# Mutations in a minibinder against a Burkholderia transporter

The target was a transporter from Burkholderia sp. WAC0059, or possibly one domain of it.

Target sequence: MSSAQASGNSATPTRSTGRYVDDKTISTKIDAEFLADTDLKSDGIKVRTYKGVVTLSGHATSQDQIDTAVEKAHTVDGVKAVRNRMKIARTDEGNAD

Starting binder sequence: SEAEIREVYRILQELFYKLAEKYEGNESAMRKVFRIYKIGKYLLFILSEDDLREFRQILEKGVRTGDLREVVKEFVEFVRRNLQ

In silico complex, binder last:
């Protein structure tokens, strides 16, 4: 039972076959990519997808974080466009105010 | 099956409560815990029986260890492998 790749393809049609990827799957993949980024404070970023257009909203700590989040969203299959609606919030990273 | 989905959902809830208790007061960790829960709920909706068994094993390990870093790692790897 260790062949996950073959198991994934024999599964119930999840809209994940590559020809049509539903919006919720896209959002979930992006959520996982944000979960993976230990150096990015992406915890405040919200992900919504409609007809392949991803909207990123919520709060980012810097423009660099915004750019990185947009870039990561574009890496996910099925994404047609990424719209940035994030705002840069004042943050207490490193206790610096 | 529906019975398997219900059991895996119960284990996901158990994982959530264990991590939430362990990391209470750590805002960044708790946000990751909530994101894990969100991802997990969607996976239950879409996974095949074979993938659901693999997912169950990941959840059971997380309940045993209570190790957020390891749960994050395994969730990310699982999503990358199993969602196309």
């Amino acid at each position: 039972m260790s062949s996950a790749q073959a198991s994934g393809n024999s599964a119930t049609p999840t809209r994940s076959t590559g020809r049509y990827v539903d919006d919720k799957t896209i959002s979930t993949k992006i959520d996982a990519e944000f979960l993976a980024d230990t150096d990015l404070k992406s915890d405040g970023i919200k992900v919504r997808t409609y007809k392949g257009v991803v909207t990123l909203s919520g709060h980012a700590t810097s423009q660099d974080q915004i750019d990185t989040a947009v870039e990561k969203a574009h890496t996910v299959d099925g994404v047609k466009a990424v719209r940035n609606r994030m705002k840069i919030a004042r943050t207490d990273e490193g206790n610096a105010d | 099956s529906e019975a398997e989905i219900r059991e895996v959902y119960r284990i996901l809830q158990e994982l959530f409560y264990k991590l939430a208790e362990k990391y209470e007061g750590n805002e960044s960790a708790m946000r990751k815990v909530f994101r894990i829960y969100k991802i997990g709920k969607y996976l239950l909706f879409i996974l095949s029986e074979d993938d659901l068994r693999e997912f169950r094993q990941i959840l059971e390990k997380g309940v045993r260890t209570g190790d957020l870093r390891e749960v994050v790692k395994e969730f990310v790897e699982f999503v990358r492998r199993n969602l196309q």

All structures and outcomes described here were computed predictions, and binding was never measured.

## Helices 2 and 4

The first candidate combined binder mutations Arg35 to Ser and Tyr42 to Pro, and predicted binding was about the same as for the parent, the starting design. Serine gave up arginine's salt bridge to target Asp31 and hydrogen bonds to the target backbone, while proline kept only the packing on target Lys24. The binder shifted, bringing its Ile39 onto target Leu35 and its Leu43 onto target Thr28, which may have offset the losses.

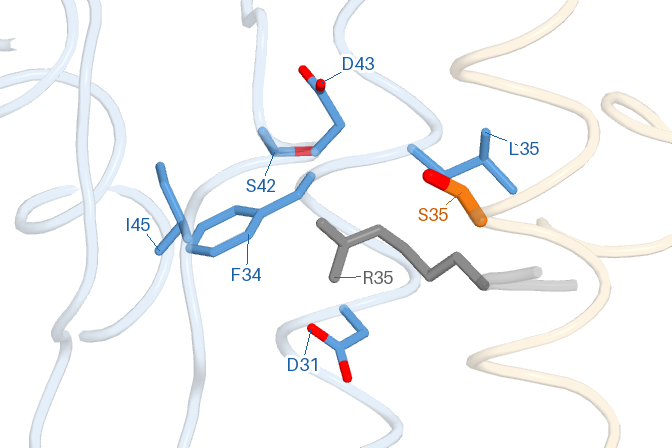
Arg35 to Ser near target Asp31, Leu35, Ser42 and Ile45, with the old side chain gray, the new one orange and target residues blue. These views use one predicted model apiece and draw its polar contacts as dashes; the discussion ignores those that don't recur across predictions.

Ile39 to Asn with Arg80 to Val was predicted to impair binding severely. In the parent, Ile39 lay against target Thr28, Asp31 and Ala32, and Arg80 formed a salt bridge with target Glu33. The candidate could not be placed reliably on the target, and losing either the hydrophobic contact or the charge pair could have been responsible.

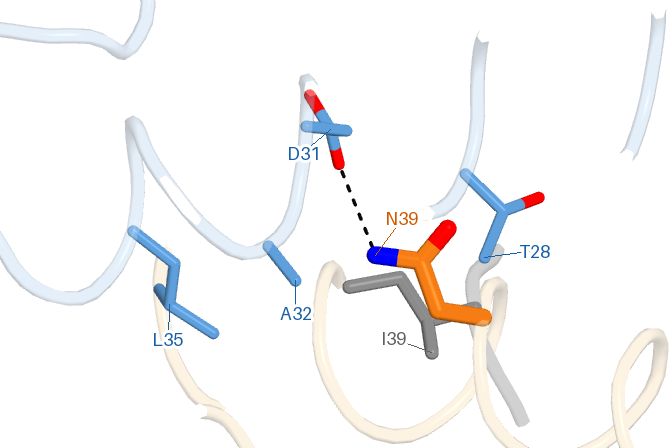
Ile39 to Asn near target Thr28, Asp31, Ala32 and Leu35.

Tyr42 to Trp left predicted binding essentially unchanged. Tyrosine had contacted target Lys24, Thr25 and Thr28, hydrogen bonding to Thr25, whereas tryptophan rested only on Lys24. A shift in pose brought binder Ile46 against target Thr25, perhaps compensating.

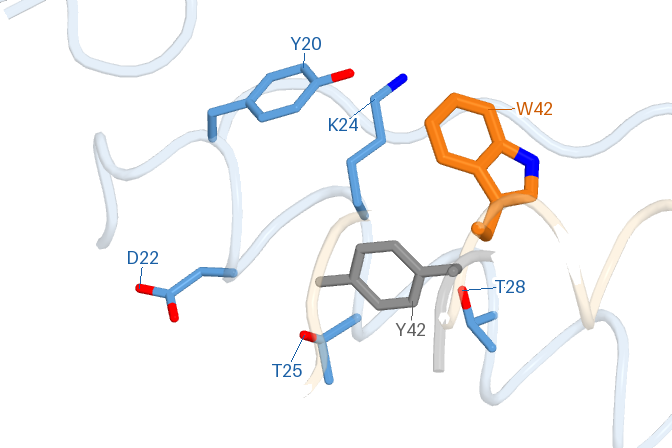
Tyr42 to Trp beside target Lys24, Thr25 and Thr28.

With Val76 to Ala and Asn82 to Asp, predicted binding was weaker. Valine had reached target Leu35 and Ala36, but alanine reached only Ala36, and the binder moved. Binder position 82 made no lasting contact in either form, so lost hydrophobic packing was the likelier cause, though it was not isolated.

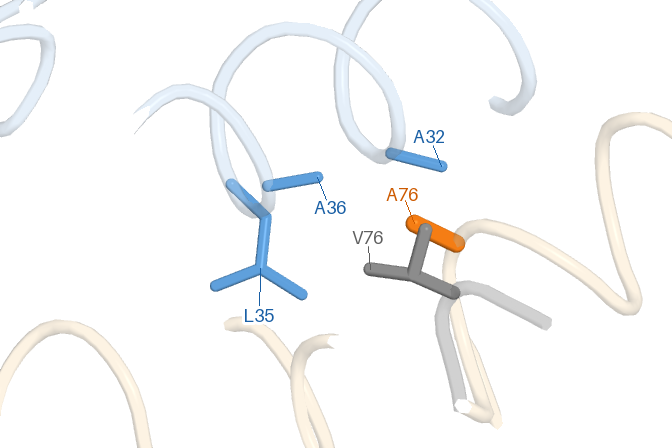
Val76 to Ala opposite target Ala32, Leu35 and Ala36.

Pairing Arg35 to His with Gln84 to Trp weakened predicted binding. Histidine replaced the salt bridge to target Asp31 with a hydrogen bond and no longer bonded to the target backbone. Trp84 only grazed the target, without the parent's backbone hydrogen bond to target Lys29. The pose also shifted, drawing binder Lys32 and Ile36 off target Leu35.

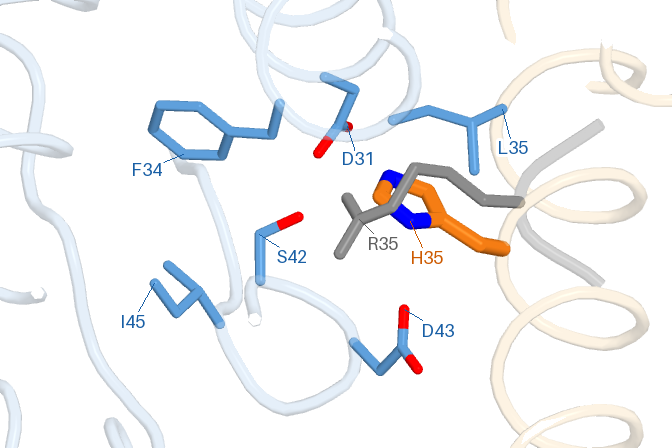
Arg35 to His near target Asp31, Leu35, Ser42 and Ile45.

## The turn into helix 3

Ser48 to Arg with Asp51 to Ser made no appreciable difference to predicted binding. Neither position engaged the target steadily before or after mutation, which probably explained why the added positive charge mattered little.

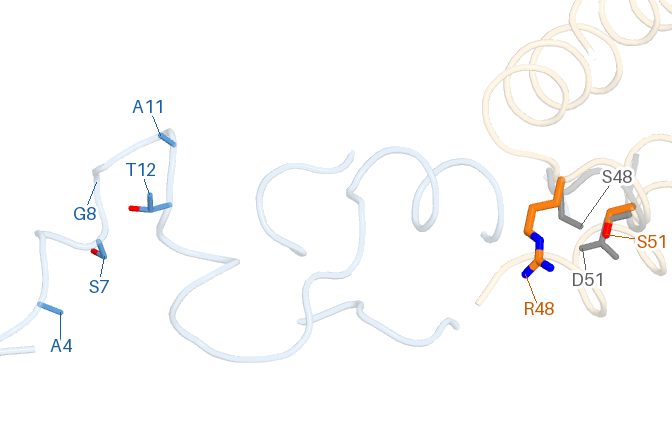
Ser48 to Arg and Asp51 to Ser with target Ala4, Ser7, Gly8, Ala11 and Thr12.

## Contacts along the target helix

Predicted binding fell when Arg35 to Ser was combined with Arg80 to Thr. The short, neutral replacements hardly reached the target, the salt bridges to target Asp31 and Glu33 disappeared, and the pose changed. Ser35 had been tolerated alongside Pro42, which pointed toward position 80 without isolating it.

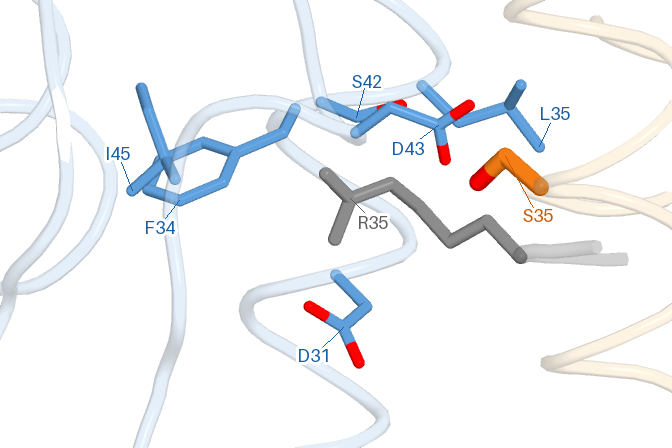
Arg35 to Ser with target Asp31, Leu35 and Ser42.

Leu83 to Ser was predicted to impair binding. Leucine had packed against target Thr28 and Lys29, and its backbone had hydrogen bonded to Lys29. Serine retained only the packing on Lys29, suggesting that a larger nonpolar side chain helped seat the binder's C-terminus.

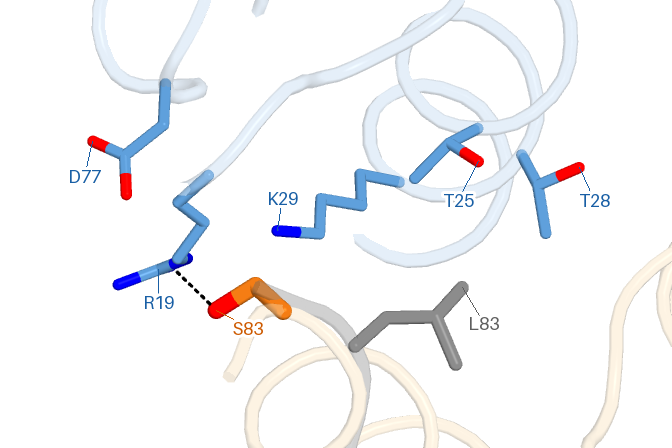
Leu83 to Ser near target Thr25, Thr28 and Lys29.

Tyr42 to Gln together with Gln84 to Asn gave stronger predicted binding, and this candidate replaced the starting design as the parent. Gln42 traded tyrosine's contacts for a hydrogen bond to target Thr28, and Asn84 bonded to target Lys29 in place of the earlier backbone bond. Binder Ile39 left target Thr28, but binder Leu43, Phe45 and Ile46 settled onto target Thr28, Lys24 and Thr25, respectively. Removing the ring may have let helix 2 fit more closely, although neither mutation was tested alone.

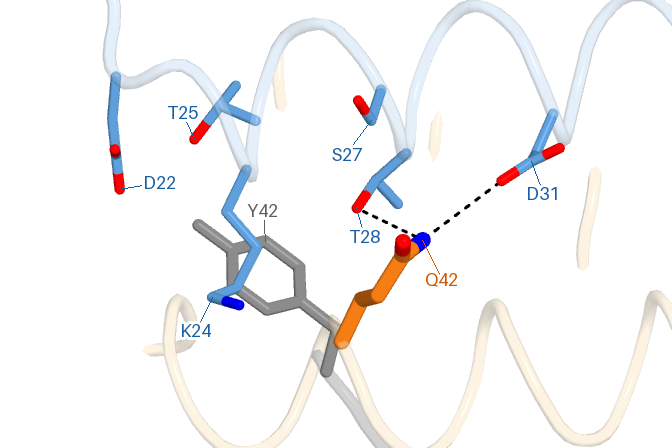
Tyr42 to Gln among target Lys24, Thr25, Thr28 and Asp31.

In the new parent, Leu83 to Tyr made predicted binding weaker. Tyrosine hydrogen bonded to target Glu33 and the backbone of target Lys29, but abandoned leucine's packing on target Thr25 and Thr28. The polar gains apparently did not repay that loss.

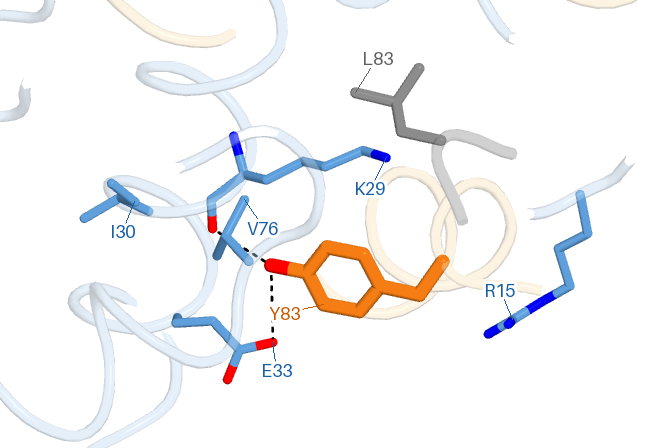
Leu83 to Tyr near target Lys29, Ile30 and Glu33, with the old binder laid onto the new pose.

Leu83 to Gln reduced predicted binding. Glutamine touched only target Lys29, while binder Lys32 lost its salt bridge to target Asp43 and binder Ile46 left target Thr25. Like serine and tyrosine, glutamine failed to cover target Thr28, suggesting that leucine's branched, nonpolar shape mattered more than size alone.

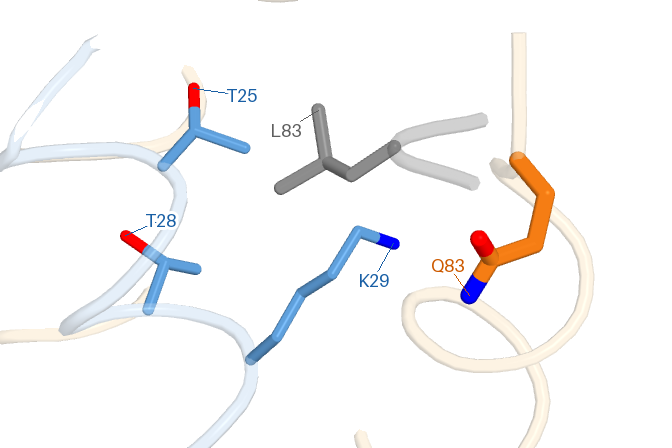
Leu83 to Gln beside target Thr25, Thr28 and Lys29.

## The target loop around Asp43

The candidate carrying Phe34 to Asn and Arg35 to Met was predicted to improve binding and became the parent. Methionine packed against target Asp31, Ser42 and Asp43, giving up arginine's salt bridge and backbone hydrogen bonds. Asn34 lightly brushed target Asp43, whereas phenylalanine had had no stable partner. Binder Arg31 and Ile46 gained packing on target Lys41 and Thr28, respectively, while binder Ser28 and Lys32 lost their polar links to Asp43. A flexible, nonpolar chain may have suited the edge of this loop, but the two mutations were not separated.

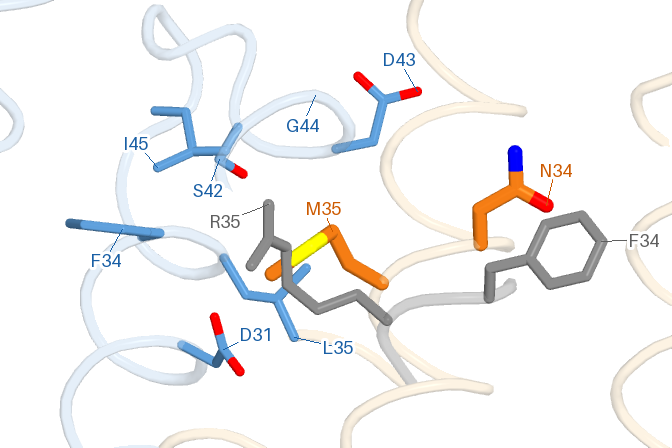
Phe34 to Asn and Arg35 to Met near target Asp31, Leu35, Ser42 and Asp43.

After Ser28 to Met, predicted binding stayed level. Unlike the parent's serine, methionine reached target Lys41, and the close approach between that lysine's charge and binder Arg31 was relieved. The contacts did not explain why no benefit followed, and the mutation was not kept.

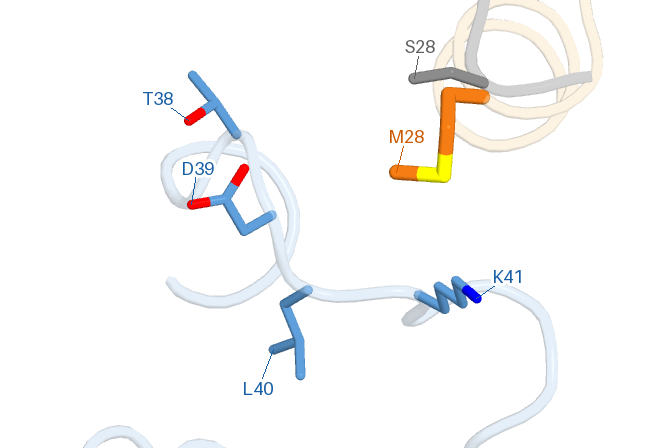
Ser28 to Met beside target Thr38, Asp39, Leu40 and Lys41.

## The helical face from target Lys24 to Ala36

Arg80 to Tyr made predicted binding much weaker. Tyrosine still touched and hydrogen bonded to target Glu33, but could not form a salt bridge, and binder Ile39 lost contact with target Ala32. This single mutation supported the inference from the Val80 and Thr80 candidates that a positive charge belonged opposite Glu33.

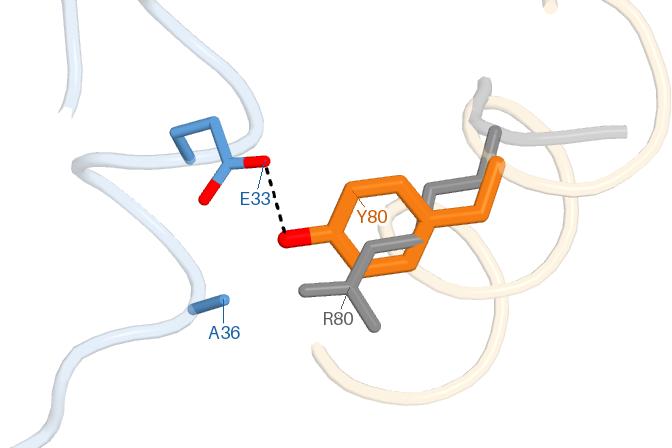
Arg80 to Tyr opposite target Glu33 and Ala36.

Leu43 to Pro was predicted to impair binding greatly. The residue's contact moved from target Thr28 to Lys24, binder Gln42 lost its hydrogen bonds to target Thr28 and Asp31, and binder Ile46 also left Thr28. Proline lacks the backbone NH needed for helical hydrogen bonding, so it probably distorted helix 2.

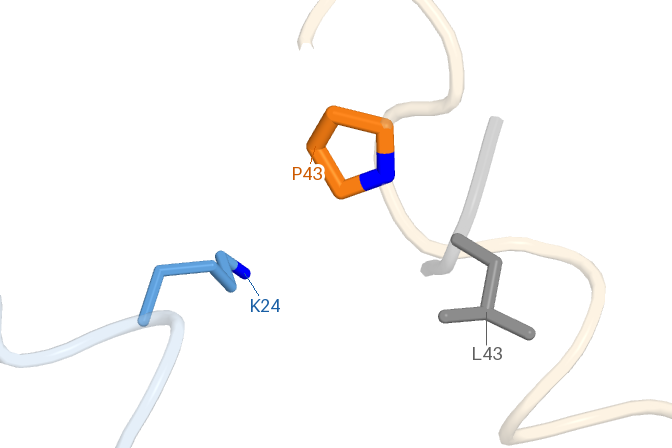
Leu43 to Pro near target Lys24, with the old binder laid onto the new pose.

Phe75 to Lys resulted in weaker predicted binding. Both side chains only skimmed target Leu35, so direct contacts offered little explanation. Replacing an aromatic ring with a charge may have disturbed the binder's own packing.

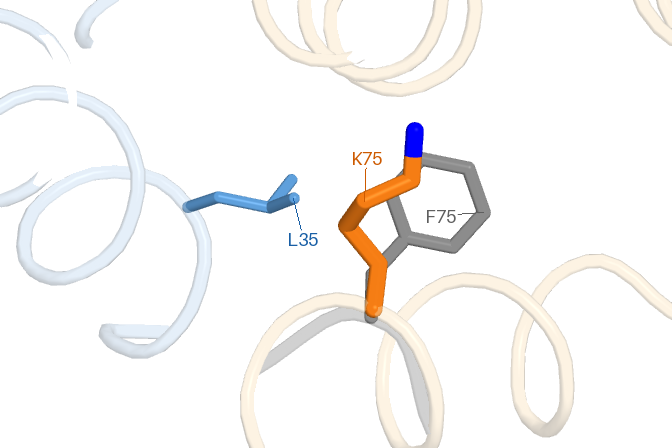
Phe75 to Lys beside target Leu35.

## Around target Lys41 and Leu35, and outlying positions

With Arg31 to Ser, predicted binding was stronger, and the mutation was carried forward. Arginine had held a positive charge close to target Lys41. Serine kept the packing on target Lys41 and Asp43 and added a hydrogen bond to Asp43. Binder Glu27 now formed a salt bridge with Lys41, and binder Asn34 and Lys32 hydrogen bonded to target Asp43 and the Asp37 backbone, respectively. Removing the repulsion plausibly allowed this network to form.

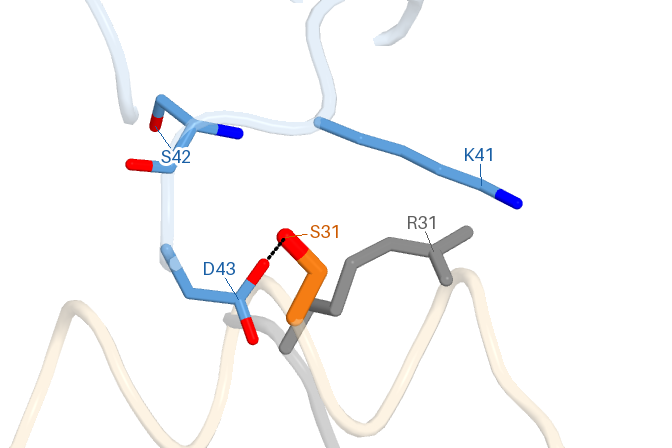
Arg31 to Ser near target Lys41, Ser42 and Asp43.

Binder mutations Glu24 to Arg and Lys41 to Val had little effect on predicted binding and were not retained. Consistent with this, neither site had a persistent target contact with either side chain.

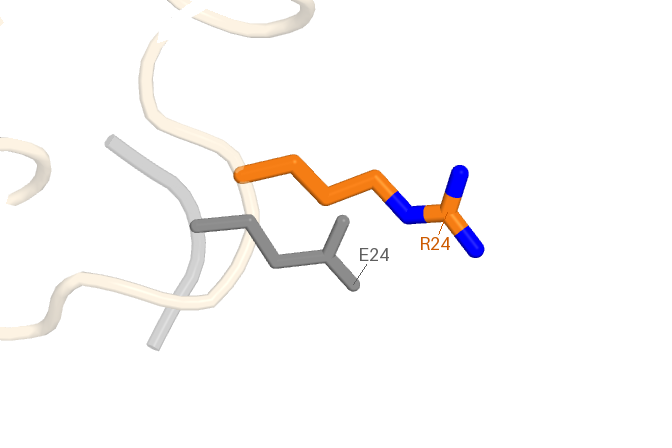
Glu24 to Arg, with no target residue close enough to be drawn.

Gln57 to Arg with Val72 to Ile roughly matched the parent in predicted binding, so the parent stood. Binder position 57 remained out of steady contact, and isoleucine packed against target Leu35 as valine had. New hydrogen bonds from binder Lys32 to the backbone of target Phe34 and Leu40 brought no evident advantage.

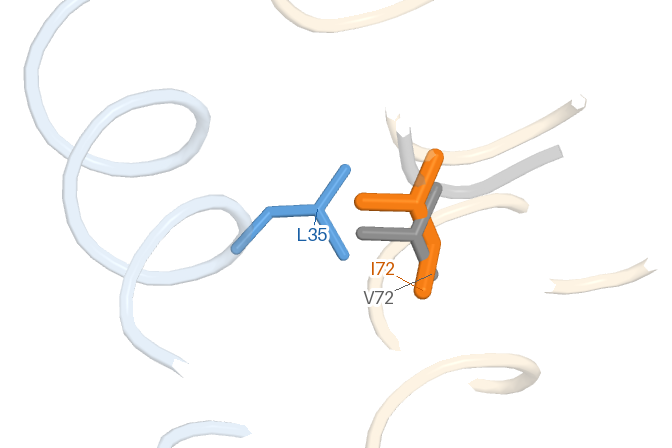
Val72 to Ile beside target Leu35.

## The whole interface

The best design carried Arg31 to Ser, Phe34 to Asn, Arg35 to Met, Tyr42 to Gln and Gln84 to Asn. Its predicted binding was far stronger than that of the starting design, and its interface was modelled with confidence.

Final binder sequence: SEAEIREVYRILQELFYKLAEKYEGNESAMSKVNMIYKIGKQLLFILSEDDLREFRQILEKGVRTGDLREVVKEFVEFVRRNLN

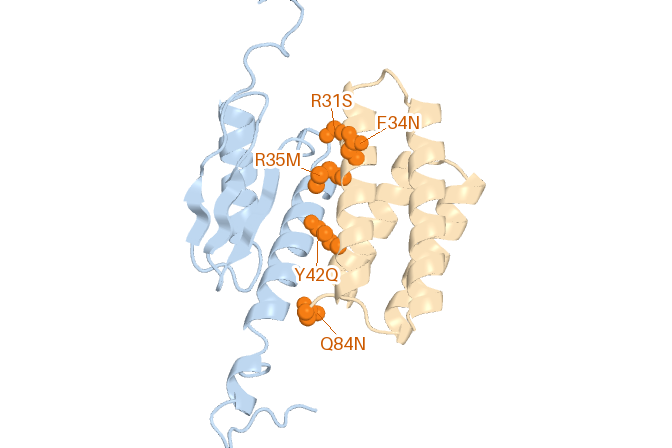
The final complex, with the target pale blue, the binder pale orange and side chains that differ from the start as orange spheres.

The predictions favored a nonpolar binder surface along the target helix. Binder Ile36, Ile39, Val72, Val76 and Val79 covered target Ala32, Leu35 and Ala36, while binder Leu43, Ile46 and Leu83 gathered around target Thr28. Complementary polar groups bordered this surface: binder Arg80 faced target Glu33, binder Lys38 faced target Asp31, and binder Gln42 hydrogen bonded to target Thr28 and Asp31.

At the target's Lys41 to Asp43 loop, the predictions favored a small, neutral hydrogen bonding residue at binder position 31, with acidic Glu27 nearby. Binder Asn34 and Met35 were favored as a pair, as were Gln42 and Asn84. The changes to avoid, on these predictions, were a positive charge beside target Lys41 and, in the binder, a neutral residue at 80, polar replacements for Leu83, proline at 43 and lysine at 75. Paired mutations argued more tentatively against making Ile39 polar or shortening Val76.